# Mutating a nanobody against a KTSC domain-containing protein

The target is a KTSC domain-containing protein from Paenibacillus.

Target sequence: MIKSTRYCNLITEGRNTMDHEDRAAIQKIFVKGKARHEIRFAWYKNKNGKYYFQARPLDLTESDLLSVFASALKNEVFSPEFIRDLKNML

Starting nanobody, numbered sequentially along the chain: QVQLVESGGGLVQAGDSLRLSCAASGRDDDVLLLGWFRQALGKEREFVAVIKVILNSTYYTDSVKGRFTISRDNAKNTVYLQMNSLKPEDTAVYYCARQDKPSGYDPDEPEGYDYWGQGTQVTVSS

Structure prediction before any mutation:
Amino acid sequence: MIKSTRYCNLITEGRNTMDHEDRAAIQKIFVKGKARHEIRFAWYKNKNGKYYFQARPLDLTESDLLSVFASALKNEVFSPEFIRDLKNML
Amino acid sequence: QVQLVESGGGLVQAGDSLRLSCAASGRDDDVLLLGWFRQALGKEREFVAVIKVILNSTYYTDSVKGRFTISRDNAKNTVYLQMNSLKPEDTAVYYCARQDKPSGYDPDEPEGYDYWGQGTQVTVSS
Repeated sequence: MIKSTRYCNLITEGRNTMDHEDRAAIQKIFVKGKARHEIRFAWYKNKNGKYYFQARPLDLTESDLLSVFASALKNEVFSPEFIRDLKNML
Repeated sequence: QVQLVESGGGLVQAGDSLRLSCAASGRDDDVLLLGWFRQALGKEREFVAVIKVILNSTYYTDSVKGRFTISRDNAKNTVYLQMNSLKPEDTAVYYCARQDKPSGYDPDEPEGYDYWGQGTQVTVSS
């Protein structure tokens, strides 16, 4: 567990440094009020070398996330190059 | 600043085994793919094997499945190709290759690799 707030526990995360100093993360959280894990897409602003969590992240179950990806693939949201690169990671 | 150096090639007889090594110098972080390709005289460079580093999975061209094994020693920053039951058709210069950045190419496409070794000759006589 990385951090606990009133709303959730942050279990683990993947982060990359964004160009121009902001940071994005995909996080596994445990939502206390729902008693379940969700996936959070979070964004942090860099202000003088310190990162500040930006409010209203997107949180969803893995099932809903797969449903969103399926629709995005069908509607060609992602470039063929992105899809190929993602597949190569798996 | 990354350099790849293959070793372990040589002349062997059909049915023999040989182990190739690919030692990397320079940085060893943010690696996506570690692969082996080969080029026979008068032919185009062809894919042999790859490690997809993030999930540590492997993929092989059909002609070497069950005979060749790709592996990695992270402590030594070295990739190996164990080649068993060698055939004359395996005769080629073997190259190791590394991808550090997403490229839009499949793992069996040479264009997707950022770094290449100079190659080591493997010759399999009848």

All structures and effects on binding described here are computed, not measured.

## Step 1: K52->I and P102->N

The nanobody's K52, in CDR2, grazes target K87, N88 and L90, while P102, in CDR3, rests against target D85. Mutating both is predicted to destabilize the complex. The variant has no reliable docking position, so neither change can be singled out, and the starting design stays.

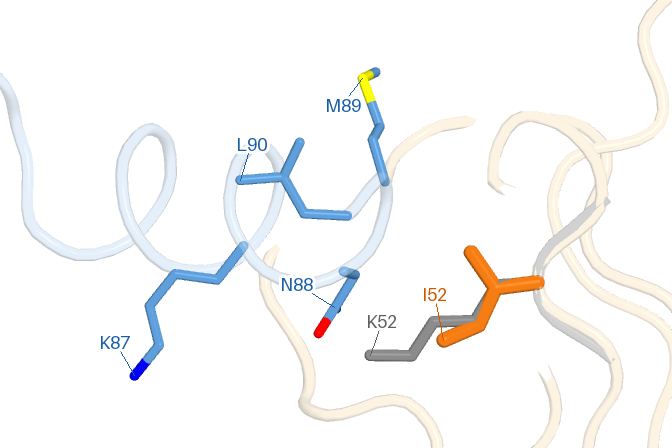
K52->I overlaid on the earlier pose near target K87, N88, M89 and L90, with the old side chain gray, the new one orange and target residues blue. In every panel, a dashed line is a polar contact in that particular model; some don't hold up in repeat predictions, and the text doesn't count them.

## Step 2: S103->A and Y105->I

In CDR3, S103 and Y105 make backbone hydrogen bonds to target D85 and N88, respectively. The pair of mutations is predicted to stabilize the complex and is carried forward. Both bonds survive, suggesting that neither needs the original side chain, though the contacts do not explain the gain.

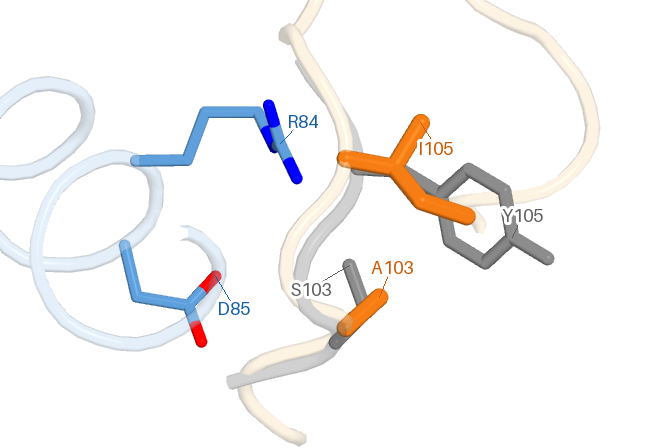
Y105->I and S103->A beside target R84 and D85.

## Step 3: L33->R and P107->L

L33 in CDR1 brushes target N88, and P107 in CDR3 leans on the same residue. The prediction is a less stable complex, so step 2 remains the best design so far. Both new side chains lie against N88, so contact there is apparently not enough.

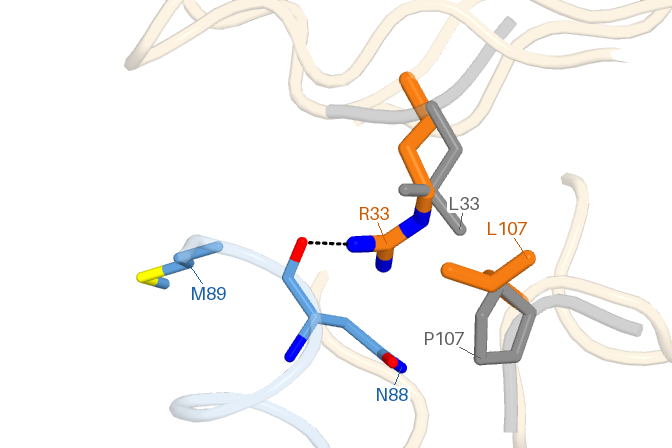
L33->R and P107->L near target N88 and M89.

## Step 4: P102->H and D106->L

The nanobody's P102 contacts target D85. D106, also in CDR3, lies against target R84, with which it forms a salt bridge in the starting design. Together the mutations are predicted to stabilize the complex, and both are kept.

H102 lightly touches target M89, and L106 stays against R84. The nanobody's I105 gains a backbone hydrogen bond to D85 and contacts with D85 and N88, while A103 and G104 lose their backbone bonds to D85 and R84, respectively. Leucine may suit the nonpolar stem of arginine, but the benefit could also come from H102 or the rearranged contacts.

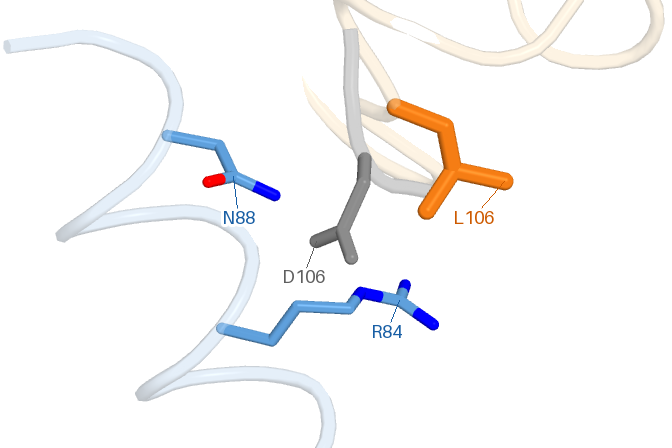
D106->L near target R84 and N88, with the old binder overlaid on the new pose.

## Step 5: H102->Q and A103->K

These CDR3 residues make only glancing contacts, H102 with target M89 and A103 with target D85. Their replacement is predicted to destabilize the complex severely and is discarded. No dependable pose emerges. Lysine could in principle pair with D85, but a long side chain may not fit here.

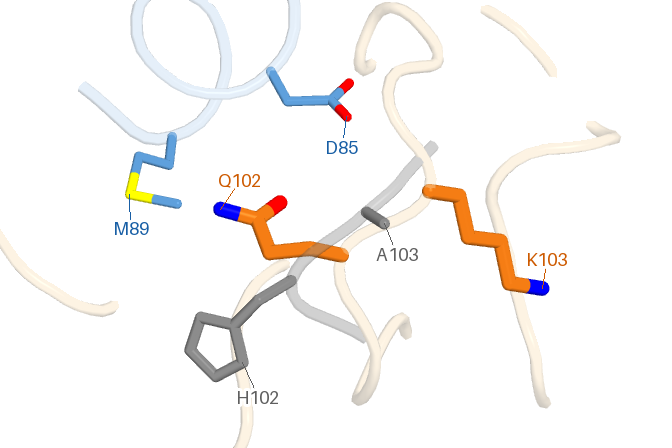
H102->Q and A103->K overlaid on the earlier pose by target D85 and M89.

## Step 6: I54->D and P107->L

I54 in CDR2 sits against target M89, and the nanobody's P107 against target N88. A large loss of stability is predicted, so step 4 stands. The binding mode becomes uncertain. Charged aspartate is probably a poor partner for methionine, although P107->L also features in the unfavorable step 3.

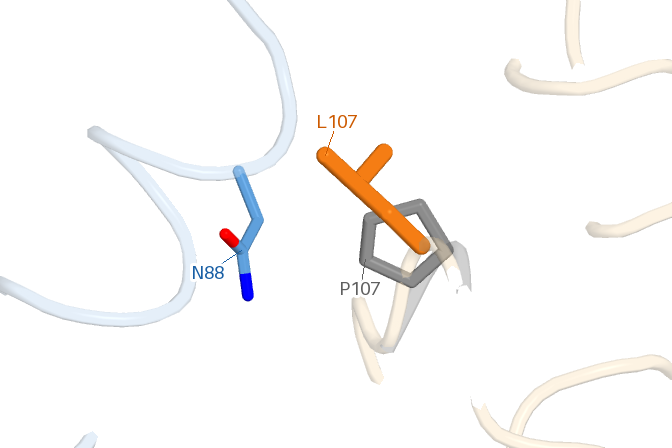
P107->L overlaid on the earlier pose next to target N88.

## Step 7: I54->M and G104->E

The nanobody's I54 meets target M89, while G104 in CDR3 makes a backbone hydrogen bond to target D85. This combination is predicted to destabilize the complex strongly and is dropped. Its placement is unreliable. Methionine preserves hydrophobic character, whereas glutamate adds bulk and negative charge near D85, making it the likelier, though unproven, cause.

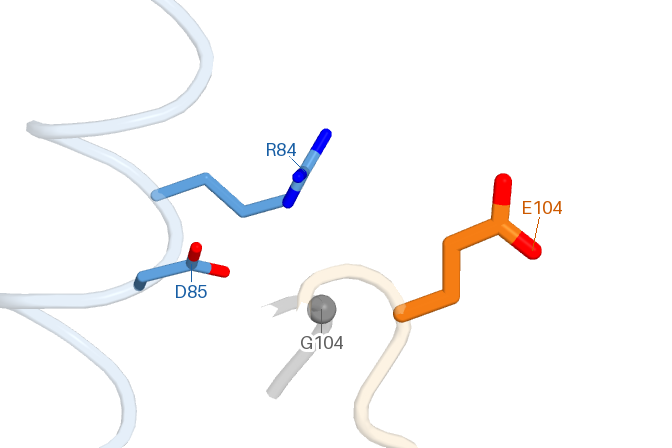
G104->E beside target R84 and D85.

## Step 8: K52->Q and H102->N

In the best design so far, K52 hydrogen-bonds to the backbone of target N88 and lies against N88 and L90. H102 skims target M89. The mutated complex is predicted to be far less stable, and the pair is rejected. With no trustworthy pose, one can only suggest that shorter, neutral glutamine cannot reproduce lysine's reach to the backbone.

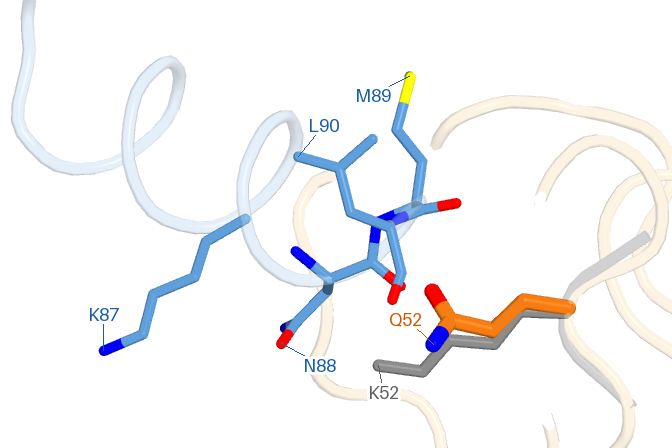
K52->Q overlaid on the earlier pose near target K87, N88, M89 and L90.

## Step 9: K52->Y and P107->T

Both original nanobody residues contact target N88, and K52 also bonds to its backbone and touches target L90. Marked destabilization is predicted, leaving step 4 in place. The variant finds no clear pose. Isoleucine, glutamine and tyrosine all lack lysine's flexible, charged tip, which may matter, although each comes with a second mutation.

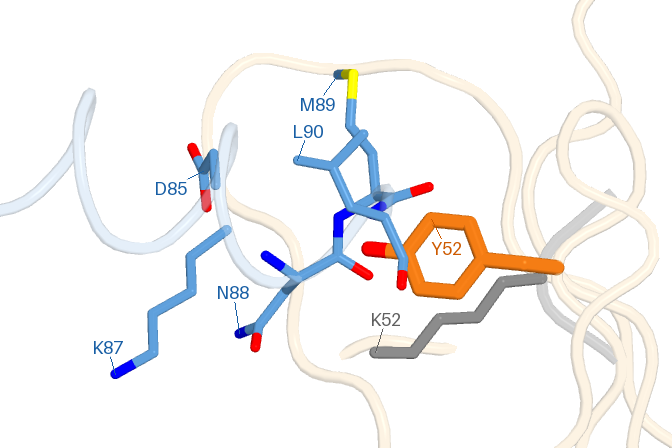
K52->Y overlaid on the earlier pose among target D85, K87, N88, M89 and L90.

## Step 10: L106->P and P107->N

In CDR3, L106 rests on target R84 and P107 on target N88. These mutations are predicted to destabilize the complex and are not retained.

P106 still meets R84, and N107 makes a backbone hydrogen bond to N88. H102 gains contact with target D85 and A103 a backbone bond to it, but I105 loses its backbone bond to D85 and its packing against D85 and N88. Moving the proline may constrain the loop unfavorably.

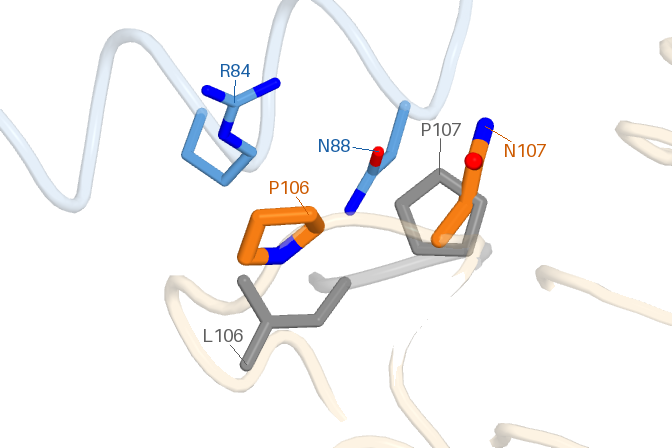
L106->P and P107->N near target R84 and N88, with the old binder overlaid on the new pose.

## Step 11: I105->S and L106->W

The nanobody's I105 makes backbone hydrogen bonds to target D85 and N88 and nestles against both and M89. L106 contacts target R84. The predicted effect is strongly destabilizing, so neither mutation is kept. No pose is well defined. Serine gives up nonpolar surface, and tryptophan may be too bulky.

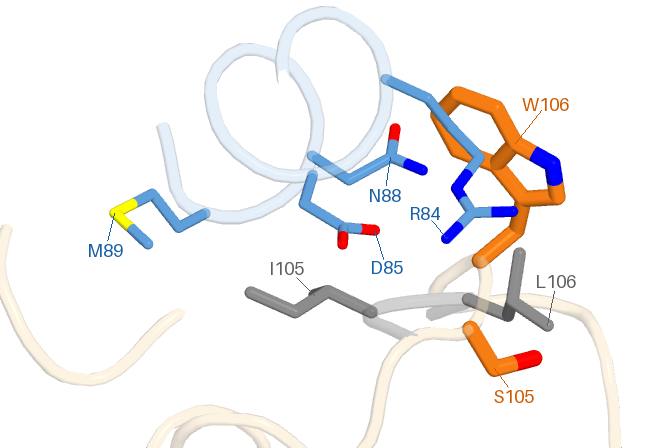
I105->S and L106->W overlaid on the earlier pose by target R84, D85, N88 and M89.

## Step 12: A103->P and I105->V

In the nanobody, A103 just reaches target D85, while I105 spans target D85, N88 and M89. The complex is predicted to lose much of its stability, and step 4 holds. Docking is uncertain. Valine is only one carbon smaller than isoleucine, but proline removes a backbone NH and restricts the loop, which may be more disruptive.

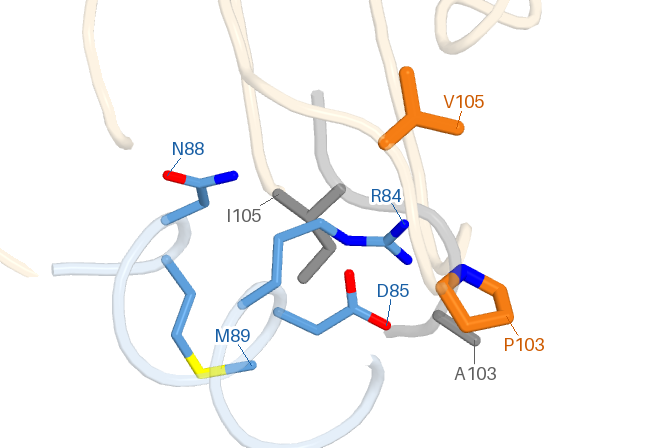
I105->V and A103->P overlaid on the earlier pose by target R84, D85, N88 and M89.

## Step 13: D30->S and I105->Y

D30 in CDR1 has no lasting target contact. I105 regains its original tyrosine, giving up a side chain that touches target D85, N88 and M89. The pair is predicted to destabilize the complex greatly and is set aside. No reliable pose remains. Tyrosine may fit the mutated CDR3 poorly, though an indirect effect of D30->S is possible.

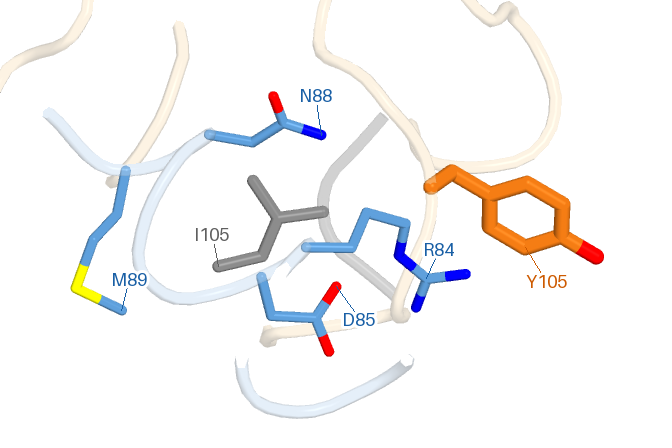
I105->Y overlaid on the earlier pose by target R84, D85, N88 and M89.

## Step 14: G104->N and I105->H

Both original CDR3 residues make backbone hydrogen bonds to target D85, and I105 also engages target N88 and M89. A far less stable complex is predicted, so the best design so far is unchanged. The pose is again unresolved. The loop may need glycine's flexibility, isoleucine's nonpolar shape, or both.

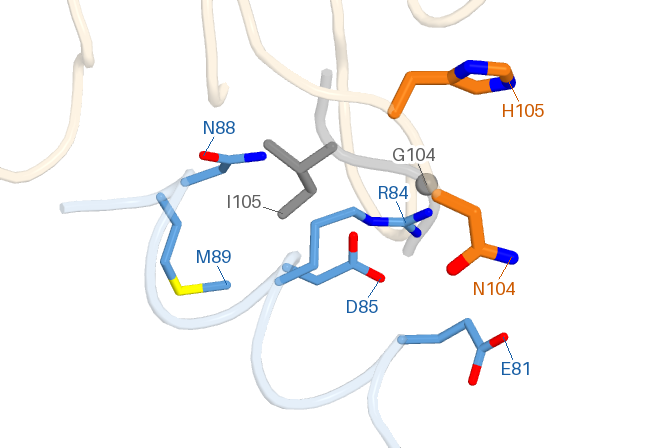
I105->H and G104->N overlaid on the earlier pose near target E81, R84, D85, N88 and M89.

## Step 15: P107->Y and G112->A

In CDR3, P107 lies against target N88, whereas G112 makes no persistent target contact. The mutations are predicted to stabilize the complex, and both go forward.

Y107 forms a backbone hydrogen bond to N88, and A112 still has no regular partner. The nanobody's L33 now rests on N88, while K52 and Y59 hydrogen-bond to the backbones of target K87 and L90, respectively. I105 loses its backbone bond to D85 and its packing against D85 and N88. Since N107 also bonds to N88 in step 10, the added CDR1 and CDR2 contacts are a more plausible explanation than that bond alone.

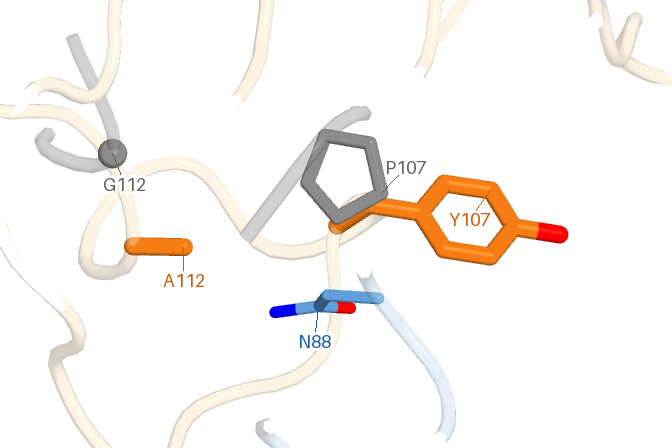
P107->Y and G112->A, shown with target N88.

## Step 16: S57->Y and Y107->E

S57 in CDR2 grazes target L90, and the nanobody's Y107 has its backbone bond to target N88. Substituting both is predicted to destabilize the complex sharply, so step 15 stands. The variant cannot be placed reliably. Tyrosine may crowd L90, or glutamate may be a poor substitute for the aromatic ring.

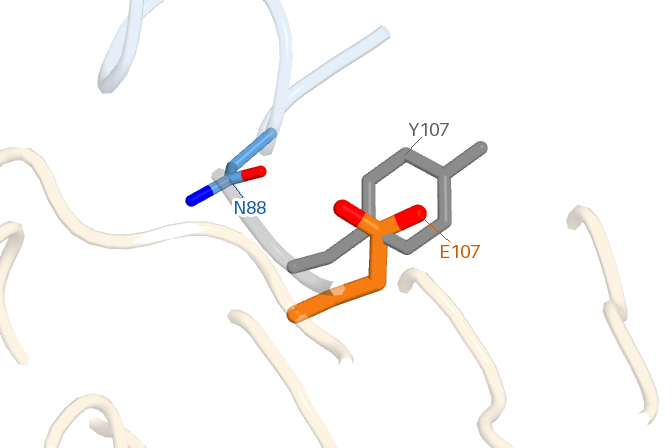
Y107->E beside target N88.

## Step 17: L33->V and L55->Y

L33 in CDR1 contacts target N88, and L55 in CDR2 contacts target L90. Predicted stability falls steeply, and the pair is rejected. No convincing pose is found. Valine may fall short of N88, while tyrosine may disturb the fit between the two leucines.

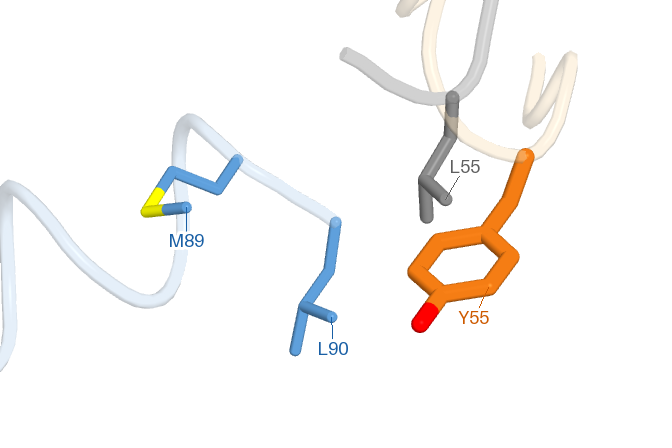
L55->Y next to target M89 and L90.

## Step 18: H102->P and L106->G

The nanobody's H102 now lies against target D85 and M89, and L106 against target R84 and K87. These changes are predicted to destabilize the complex and are not adopted. P102 keeps only the D85 contact, G106 merely brushes R84 and N88, and Y59 loses its bond to the backbone of target L90. Reduced packing probably contributes.

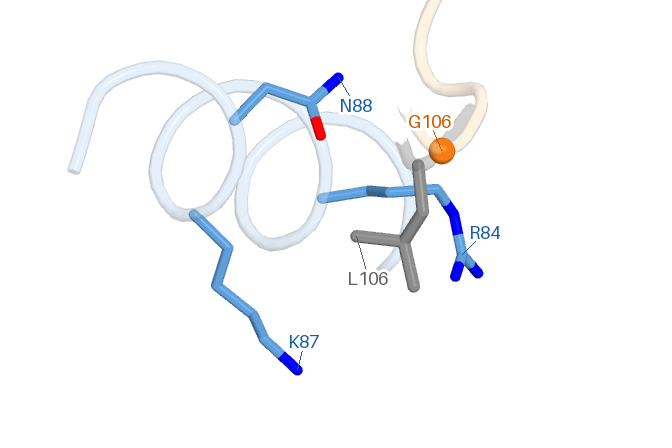
L106->G near target R84, K87 and N88.

## The resulting design

The best design overall comes from step 15 and carries P102->H, S103->A, Y105->I, D106->L, P107->Y and G112->A. It is predicted to form a far more stable complex than the starting nanobody, with moderate confidence in the modelled interface.

Final sequence: QVQLVESGGGLVQAGDSLRLSCAASGRDDDVLLLGWFRQALGKEREFVAVIKVILNSTYYTDSVKGRFTISRDNAKNTVYLQMNSLKPEDTAVYYCARQDKHAGILYDEPEAYDYWGQGTQVTVSS

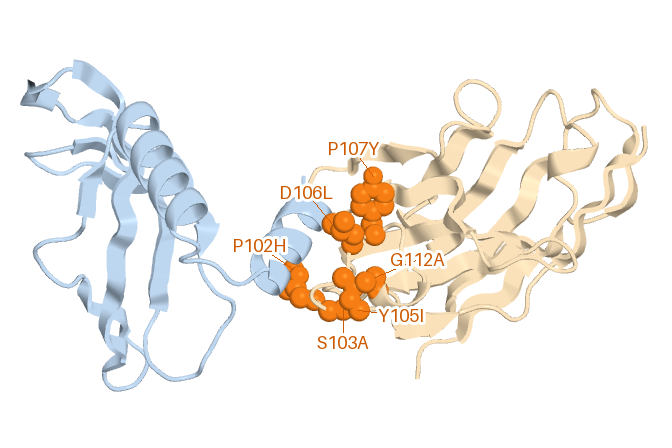
The whole final complex, with the target pale blue, the nanobody pale orange and side chains that differ from the start as orange spheres.

## What this target wants from a binder

The predictions favor a CDR3 that makes backbone hydrogen bonds along the target's C-terminal helix: A103 to D85, G104 to R84 and D85, and I105 and Y107 to N88. Favored binder side chains are small at 103, absent at 104, branched and nonpolar at 105, and aromatic at 107. The binder's H102 covers target D85 and M89, and L106 meets target R84 and K87 without needing a negative charge.

Outside CDR3, the predictions favor hydrophobic I54 and L55 against target M89 and L90, L33 against target N88, and K52 and Y59 as partners for the target backbone. They argue against replacing the binder's K52, G104 or I105, adding charge at 54 or 103, and putting proline at 103 or 106. Because every mutation is tested in a pair, these single-position preferences remain inferences.